Target, a peptidyl-prolyl cis-trans isomerase from Bacillaceae (possibly a single domain): MIIQIKGNVTYPITLDPTVWIFDDRKIKWEDAFSVGYESEVEEDEVTEHNNRIRPPVHNSVTKQNKKDVLNHSYVMPIIEFLGHAEVSNDAKEAILESDTTSTTITLDQLEQSLLLFAVDGSVVKDQGPAHLYFDDGSNREHPIKGIKKIHIQ

Starting design, a 68-residue minibinder: DEELLYRLLDYVEDSMGEEAARRFERAYRMYERGYSEEELYNFLTSRDPEEGAFVFRLFMAFIRYLRQ

Computed backbone of the complex, before any changes:
């Protein structure tokens, strides 16, 4: 169950979505699109006590929370892997290939893409190994399914 | 750990098949008995080096996850 990135790249790579279940970069499905509508409001203004830095909010993983990893659906941002392939500066688009279809998107759309790889603690069973969603939610009702190859051109 | 293991075995079976899941479980029992990382790798890759390497990566990711 693999996805290949190839074409106009320096280093073709093979992705294994199976191991992403334990990858800290994964995002819970319910959190994948939730930030967008409030992102314009920044709370970078602080009072006189602490006006330089707002601390980041990070979730801690406890031992009990570790057992919960297989109770959620997850996406992986594909941008996390595009740097490893060293996509050429003149690249413009990506062809997303399944067994039956091929879909062309812009490289900018690919960079903003999320790959659904786990559904309620299971692999993607309907046209796996992954479904591709744009992070703005624009294709949320009709993701690009069954992706096995990503050809950069 | 046992509860998470058994749920993970369903995940392994769905992604890599029943044989891979059985070998994953056996590797976990070997791990509990103190087998080395090299011994676990050799066991998991003994029948199919390519598939075995995928199973081993997931297995090691799981073990590291448990240690966090």
């Amino acid at each position: 169950m693999i996805i290949q990135i190839k074409g106009n790249v320096t280093y073709p790579i093979t992705l294994d979505p199976t191991v992403w279940i334990f990858d800290d970069r994964k995002i819970k499905w319910e959190d994948a699109f939730s930030v967008g509508y409030e992102s314009e409001v920044e709370e970078d203004e602080v009072t006189e006590h602490n006006n330089r830095i707002r601390p980041p909010v990070h979730n801690s993983v406890t031992k009990q929370n570790k057992k919960d990893v297989l109770n959620h659906s997850y996406v992986m941002p594909i941008i996390e892997f595009l740097g490893h392939a060293e996509v050429s500066n003149d690249a413009k688009e990506a062809i997303l290939e399944s067994d039956t279809t091929s879909t062309t998107i812009t490289l900018d759309q690919l960079e903003q893409s999320l790959l659904l790889f786990a559904v309620d603690g299971s692999v993607v069973k309907d046209q796996g190994p992954a479904h591709l969603y744009f992070d703005d939610g624009s294709n949320r009702e009709h993701p690009i399914k069954g992706i096995k190859k990503i050809h950069i051109q | 750990d046992e509860e998470l293991l058994y749920r993970l075995l369903d995940y392994v079976e769905d992604s890599m098949g029943e044989e891979a899941a059985r070998r994953f479980e056996r590797a976990y029992r070997m791990y509990e008995r103190g087998y080395s990382e090299e011994e676990l790798y050799n066991f998991l890759t003994s029948r199919d080096p390519e598939e075995g390497a995928f199973v081993f990566r997931l297995f090691m990711a799981f073990i590291r996850y448990l240690r966090q």

The site comprises the target's helical residues Thr18, Val19, Ile21, Phe22, Lys66, Lys67 and Val69, bordered by loops bearing Ile2, Asp16, Leu70, Asn71, Ser122, Val123 and Lys125. The binder meets it with helices 1 and 4. Structures are predicted, and every effect comes from comparing computed interfaces rather than from measurement. Each variant is compared with the parent sequence, meaning the best design so far.

In terms of predicted binding, L4H+L8Y+Y11W makes the binder far inferior to the parent sequence. No reliable pose emerges. In the parent's helix 1, Leu4 and Leu8 share target Leu70, Leu8 also meets Phe22, and Tyr11 hydrogen-bonds to the target's Thr18 backbone. Bulkier rings may not fit, though no edit is isolated.

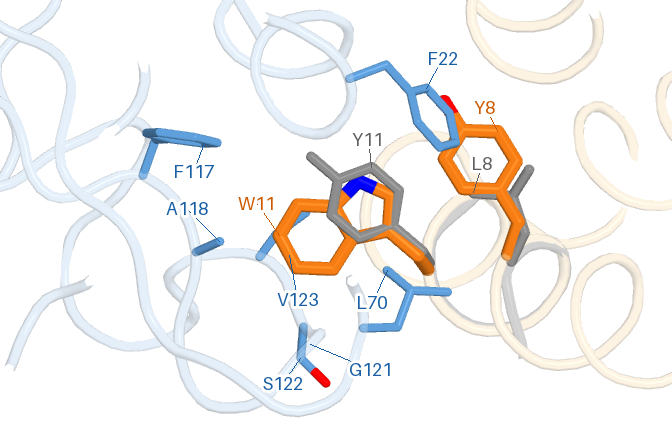
Y11W and L8Y overlaid on the parent pose near target Phe22, Leu70 and Val123, with old side chains gray, new ones orange and target residues blue. Here and below, any dashes link polar atoms that lie close in one sampled model; the text counts only contacts that most of the models share.

The L58I+Y65W variant shows better predicted binding and becomes the parent sequence. In helix 4, Ile58 keeps target Thr18 and Phe22 but loses Val19. Trp65, like the tyrosine, lies against target Phe22, Lys66 and Val69. It gives up one hydrogen bond to the Lys66 backbone, but its broader ring may cover this patch better.

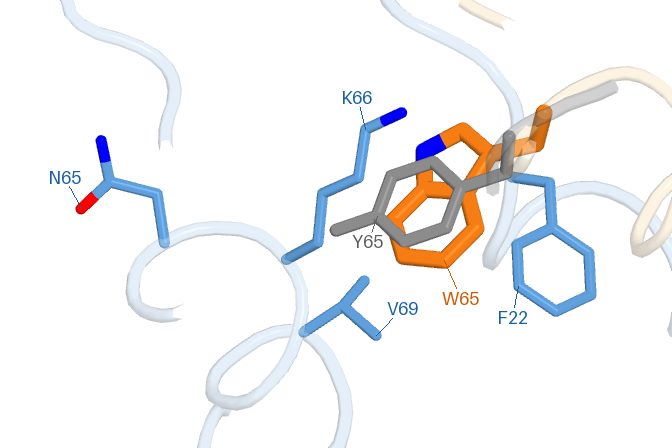
Y65W beside target Phe22, Lys66 and Val69.

Here I58L raises computed binding, and the edit is kept. The restored leucine contacts target Val19 and Phe22 instead of Thr18 and Phe22, perhaps fitting better because it branches farther from the backbone. Only Y65W now separates the parent sequence from the start, so the net gain belongs to tryptophan.

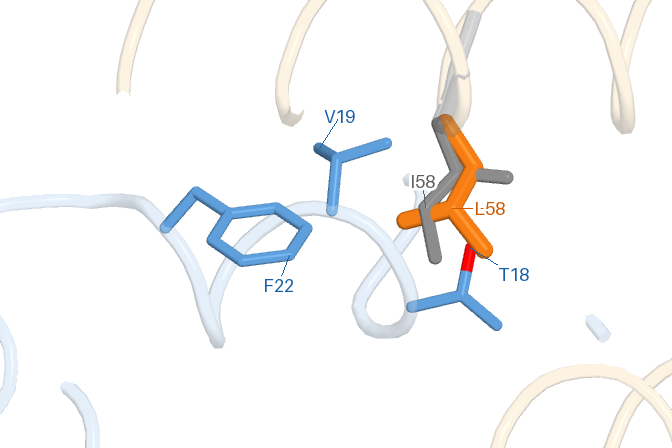
I58L beside target Thr18, Val19 and Phe22.

D1N+L8A seems, in the model, to hurt binding severely. Binder residue 1 has no stable target contact in either form. Leu8 rests against target Phe22 and Leu70, whereas alanine only grazes Leu70, and binder Tyr11 loses Leu70 and Ser122. A gap in the hydrophobic interface is the likely cause.

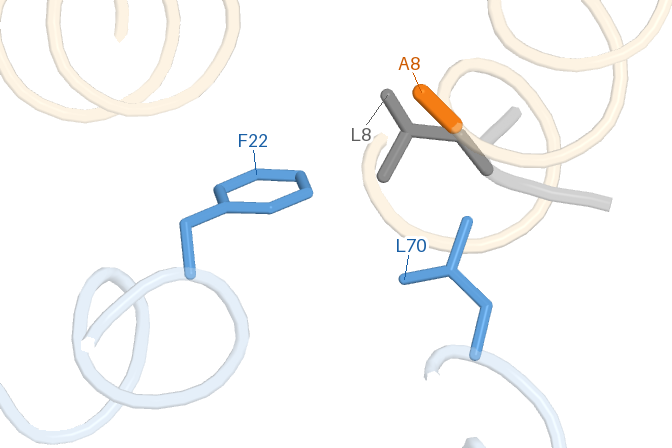
L8A beside target Phe22 and Leu70.

D1N+S15A+M16F raises predicted affinity, giving a new parent sequence. Binder Asn1 makes no lasting contact, Ala15 skims target Thr18 and Val123 much as serine does, and Phe16 takes over methionine's packing against Thr18. Alanine may stabilize helix 1 and the ring may pack more firmly, but the contacts do not explain the gain.

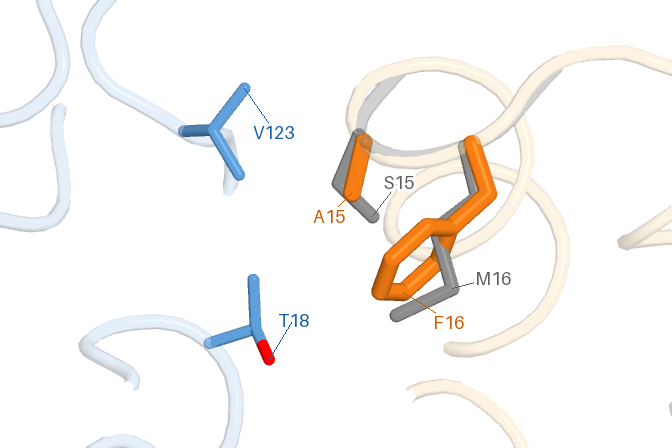
S15A and M16F beside target Thr18 and Val123.

D14S+F62R is expected to leave the binder far inferior to the parent sequence, and the model cannot place it with confidence. The edits remove binder Asp14, which hydrogen-bonds to target Ser122 and forms a salt bridge with Lys125, and put a charge where Phe62 meets target Phe22. Either could be responsible.

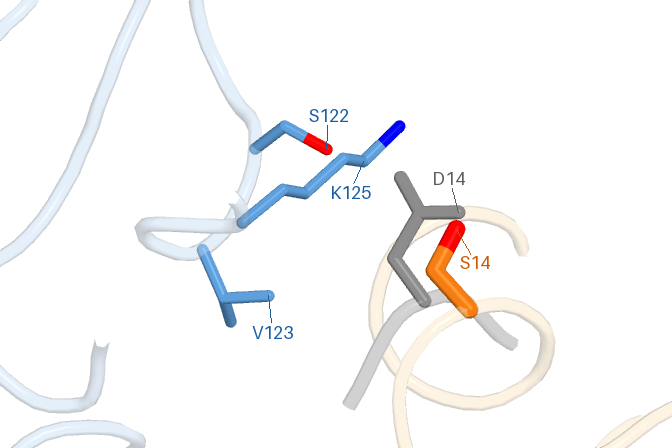
D14S overlaid on the parent pose near target Ser122, Val123 and Lys125.

The L58Q+F62E variant shows much poorer predicted binding. It has no dependable pose. Both original side chains cover target Phe22, and Leu58 also reaches Val19. Burying an amide and a carboxylate there would probably cost hydration without supplying polar partners.

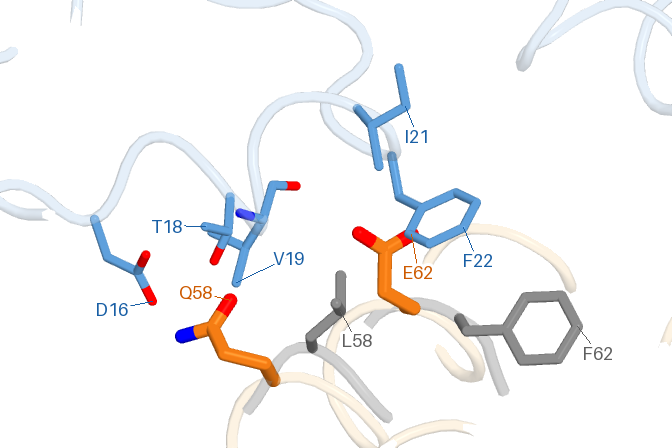
L58Q and F62E overlaid on the parent pose near target Val19 and Phe22.

Here Y11F+F62L sharply lowers computed binding. Lacking the hydroxyl, binder Phe11 loses the hydrogen bond to the target's Thr18 backbone and the packing on Thr18 and Leu70, while keeping Ile21, Ser122 and Val123. Leu62 still contacts target Phe22, but without an aromatic ring. Both losses may contribute.

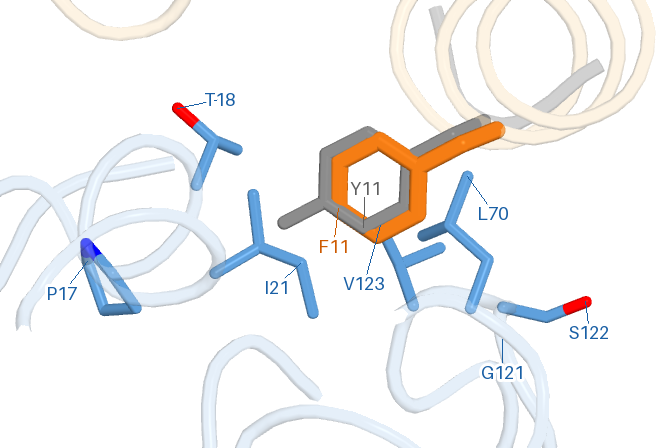
Y11F beside target Thr18, Ile21, Leu70, Ser122 and Val123.

R7I seems to hurt predicted binding. In helix 1 of the parent sequence, Arg7 hydrogen-bonds to the target's Lys67 backbone and lies along Leu70. Isoleucine packs against both but cannot make that bond, and binder Tyr11 loses Leu70. A new salt bridge from binder Glu3 to Lys67 apparently fails to compensate.

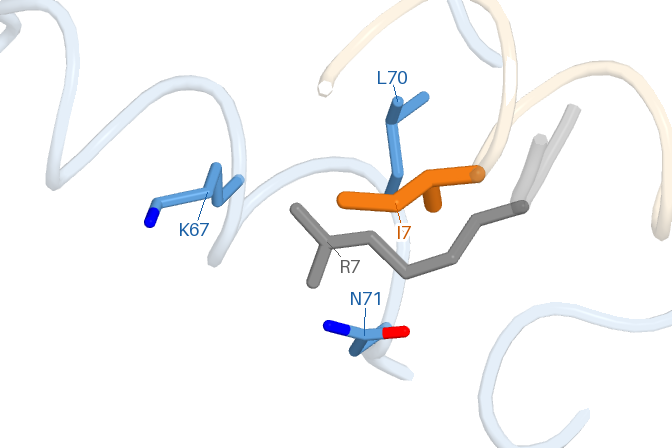
R7I beside target Lys67, Leu70 and Asn71.

R57N leaves modelled affinity essentially unchanged and is not kept. Binder Arg57 forms a salt bridge with target Asp16, whereas the shorter asparagine only brushes Val19. The ion pair may contribute little because water competes for both charges.

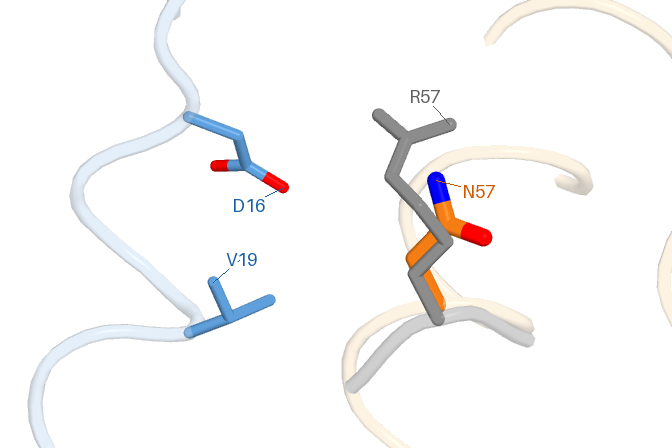
R57N beside target Asp16 and Val19.

For predicted binding, E37D+F54R+L66M is on par with the parent sequence, which stays. Binder residue 37, in helix 3, has no stable target contact, and residue 66 only grazes target Lys66 in either form. Phe54 packs against target Ile2 and Asp16. Arg54 keeps Ile2, pairs with Asp16 and hydrogen-bonds to the Met1 backbone, possibly an even trade for the ring.

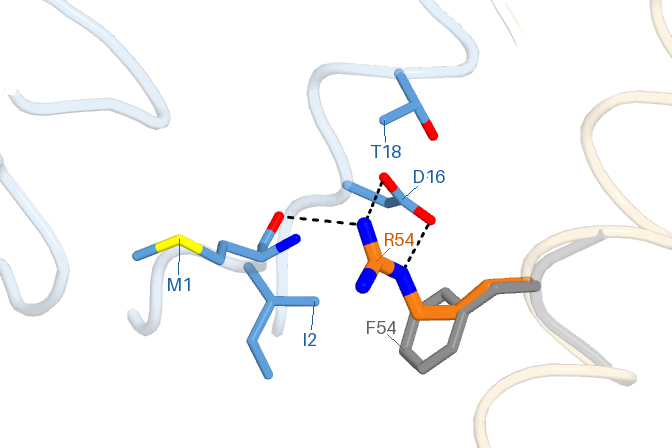
F54R beside target Met1, Ile2 and Asp16.

The L4Y+R7V variant shows far poorer computed binding. Leu4 makes only glancing contacts in the parent sequence, while tyrosine packs against target Lys66 and Lys67 and hydrogen-bonds to the Lys63 backbone. Val7 keeps target Leu70 but loses the Lys67 bond, and binder Tyr11 loses packing on Thr18. Helix 1 may sit less well despite the new contacts.

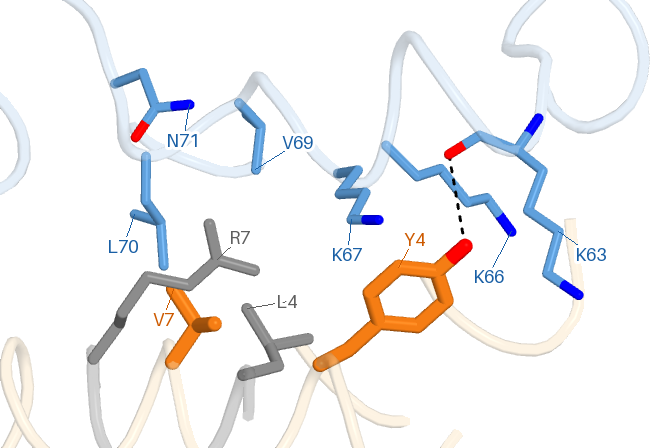
L4Y and R7V beside target Lys63, Lys66, Lys67 and Leu70.

Here R7I+Y28F+P49E lowers predicted binding. Binder positions 28 and 49 have no persistent target contact before or after. Ile7 again forfeits the bond to the target's Lys67 backbone, and both binder Leu8 and Tyr11 lose Leu70. The result resembles R7I alone, suggesting that this edit accounts for it.

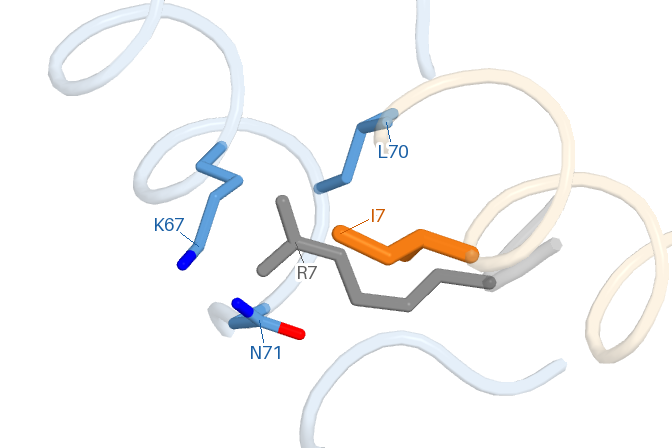
R7I beside target Lys67, Leu70 and Asn71.

F16M+F54R+W65F appears to weaken modelled binding. Binder Met16 still meets target Thr18, Arg54 pairs with Asp16, and Phe65 retains tryptophan's partners, Phe22, Lys66 and Val69. Binder Asp14 loses its bond to Ser122 and its packing on Lys125. Reduced ring area at 16 or 65 is a plausible cause, but the edits are not separated.

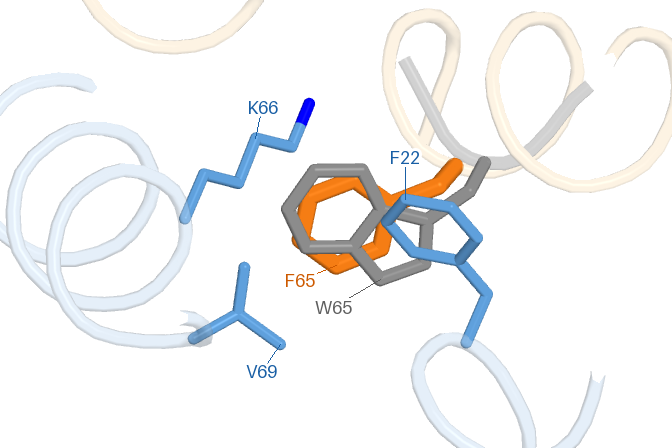
W65F beside target Phe22, Lys66 and Val69.

R57F+W65K greatly lowers predicted affinity. No credible pose is found. The edits remove the salt bridge to target Asp16 and the indole covering Phe22, Lys66 and Val69. Since R57N is tolerated, suspicion falls on binder Lys65, a positive charge beside a target lysine, although Phe57 may also fit badly.

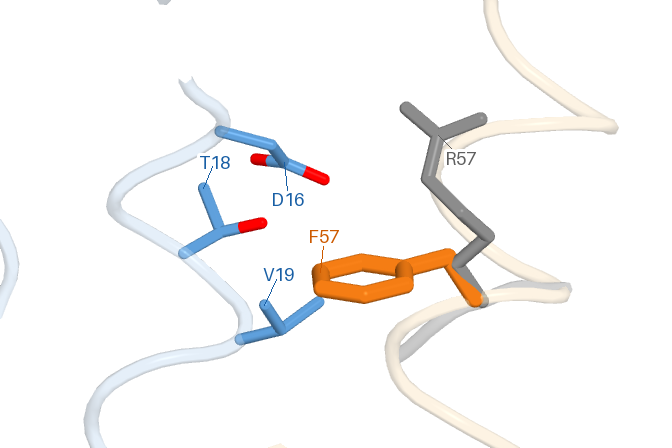
R57F overlaid on the parent pose near target Asp16, Thr18 and Val19.

D14Q+A15V presumably makes the binder inferior to the parent sequence in predicted binding. Gln14 hydrogen-bonds to target Ser122 and the Val123 backbone but loses the Lys125 salt bridge. Val15 presses on target Thr18, while binder Tyr11 loses packing on Thr18, Ile21 and Ser122. Lost charge, crowding by valine, or both may be responsible.

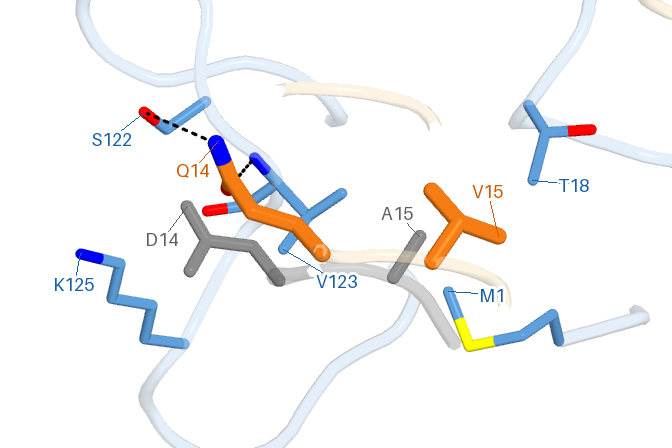
D14Q and A15V beside target Thr18, Ser122, Val123 and Lys125.

The F54R variant shows roughly unchanged computed binding and is not adopted. Arginine again replaces the ring's packing on target Asp16 with a salt bridge, keeps Ile2 and bonds to the Met1 backbone. This neutral result suggests that the loss in F16M+F54R+W65F comes from the other edits.

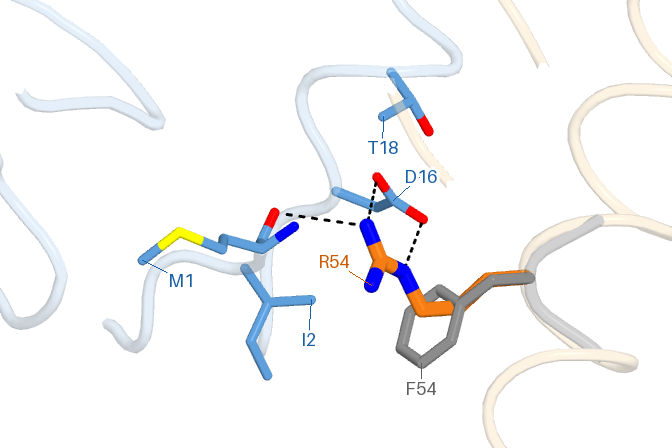
F54R beside target Met1, Ile2, Asp16 and Thr18.

Here L66M keeps predicted binding about steady, and the parent sequence stands. Near the end of helix 4, leucine scarcely contacts target Lys66, while methionine hydrogen-bonds to it through the binder backbone. Such a bond needs no particular side chain, which may explain the indifference.

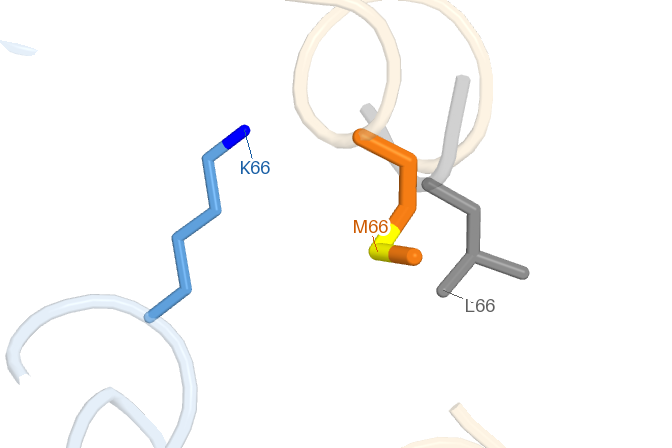
L66M beside target Lys66.

The best design is D1N+S15A+M16F+Y65W, with a confidently modelled interface and far better predicted binding than the start: NEELLYRLLDYVEDAFGEEAARRFERAYRMYERGYSEEELYNFLTSRDPEEGAFVFRLFMAFIRWLRQ

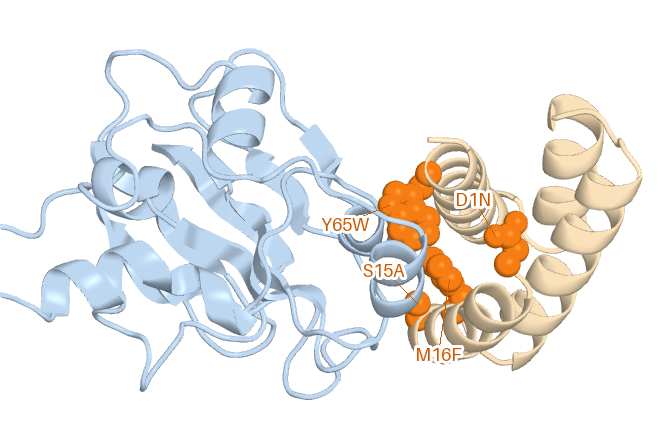
The final complex, with the target pale blue, the binder pale orange and side chains that differ from the start as orange spheres.

The predictions favor a hydrophobic cover over target Phe22, formed by binder Leu8, Leu58, Ala61, Phe62 and Trp65. Leucine is preferred to isoleucine at 58, and tryptophan to tyrosine at 65. Along helix 1 they favor side chains that combine packing with polar bonds: Arg7 at the target's Lys67 backbone and Leu70, Tyr11 at Thr18, and Asp14 at Ser122 and Lys125. Ala15 and Phe16 suit the region around target Thr18, although their support, like that for positions 8, 11, 14 and 62, comes from combined edits.

Binder positions 54, 57 and 66 accept the single edits tested without a predicted gain, so extra polar contacts are not in themselves an advantage. The predictions disfavor variants that shrink Leu8, put polar or charged side chains against target Phe22, or strip the hydrogen-bonding groups from binder Arg7 and Tyr11 or the charge from Asp14.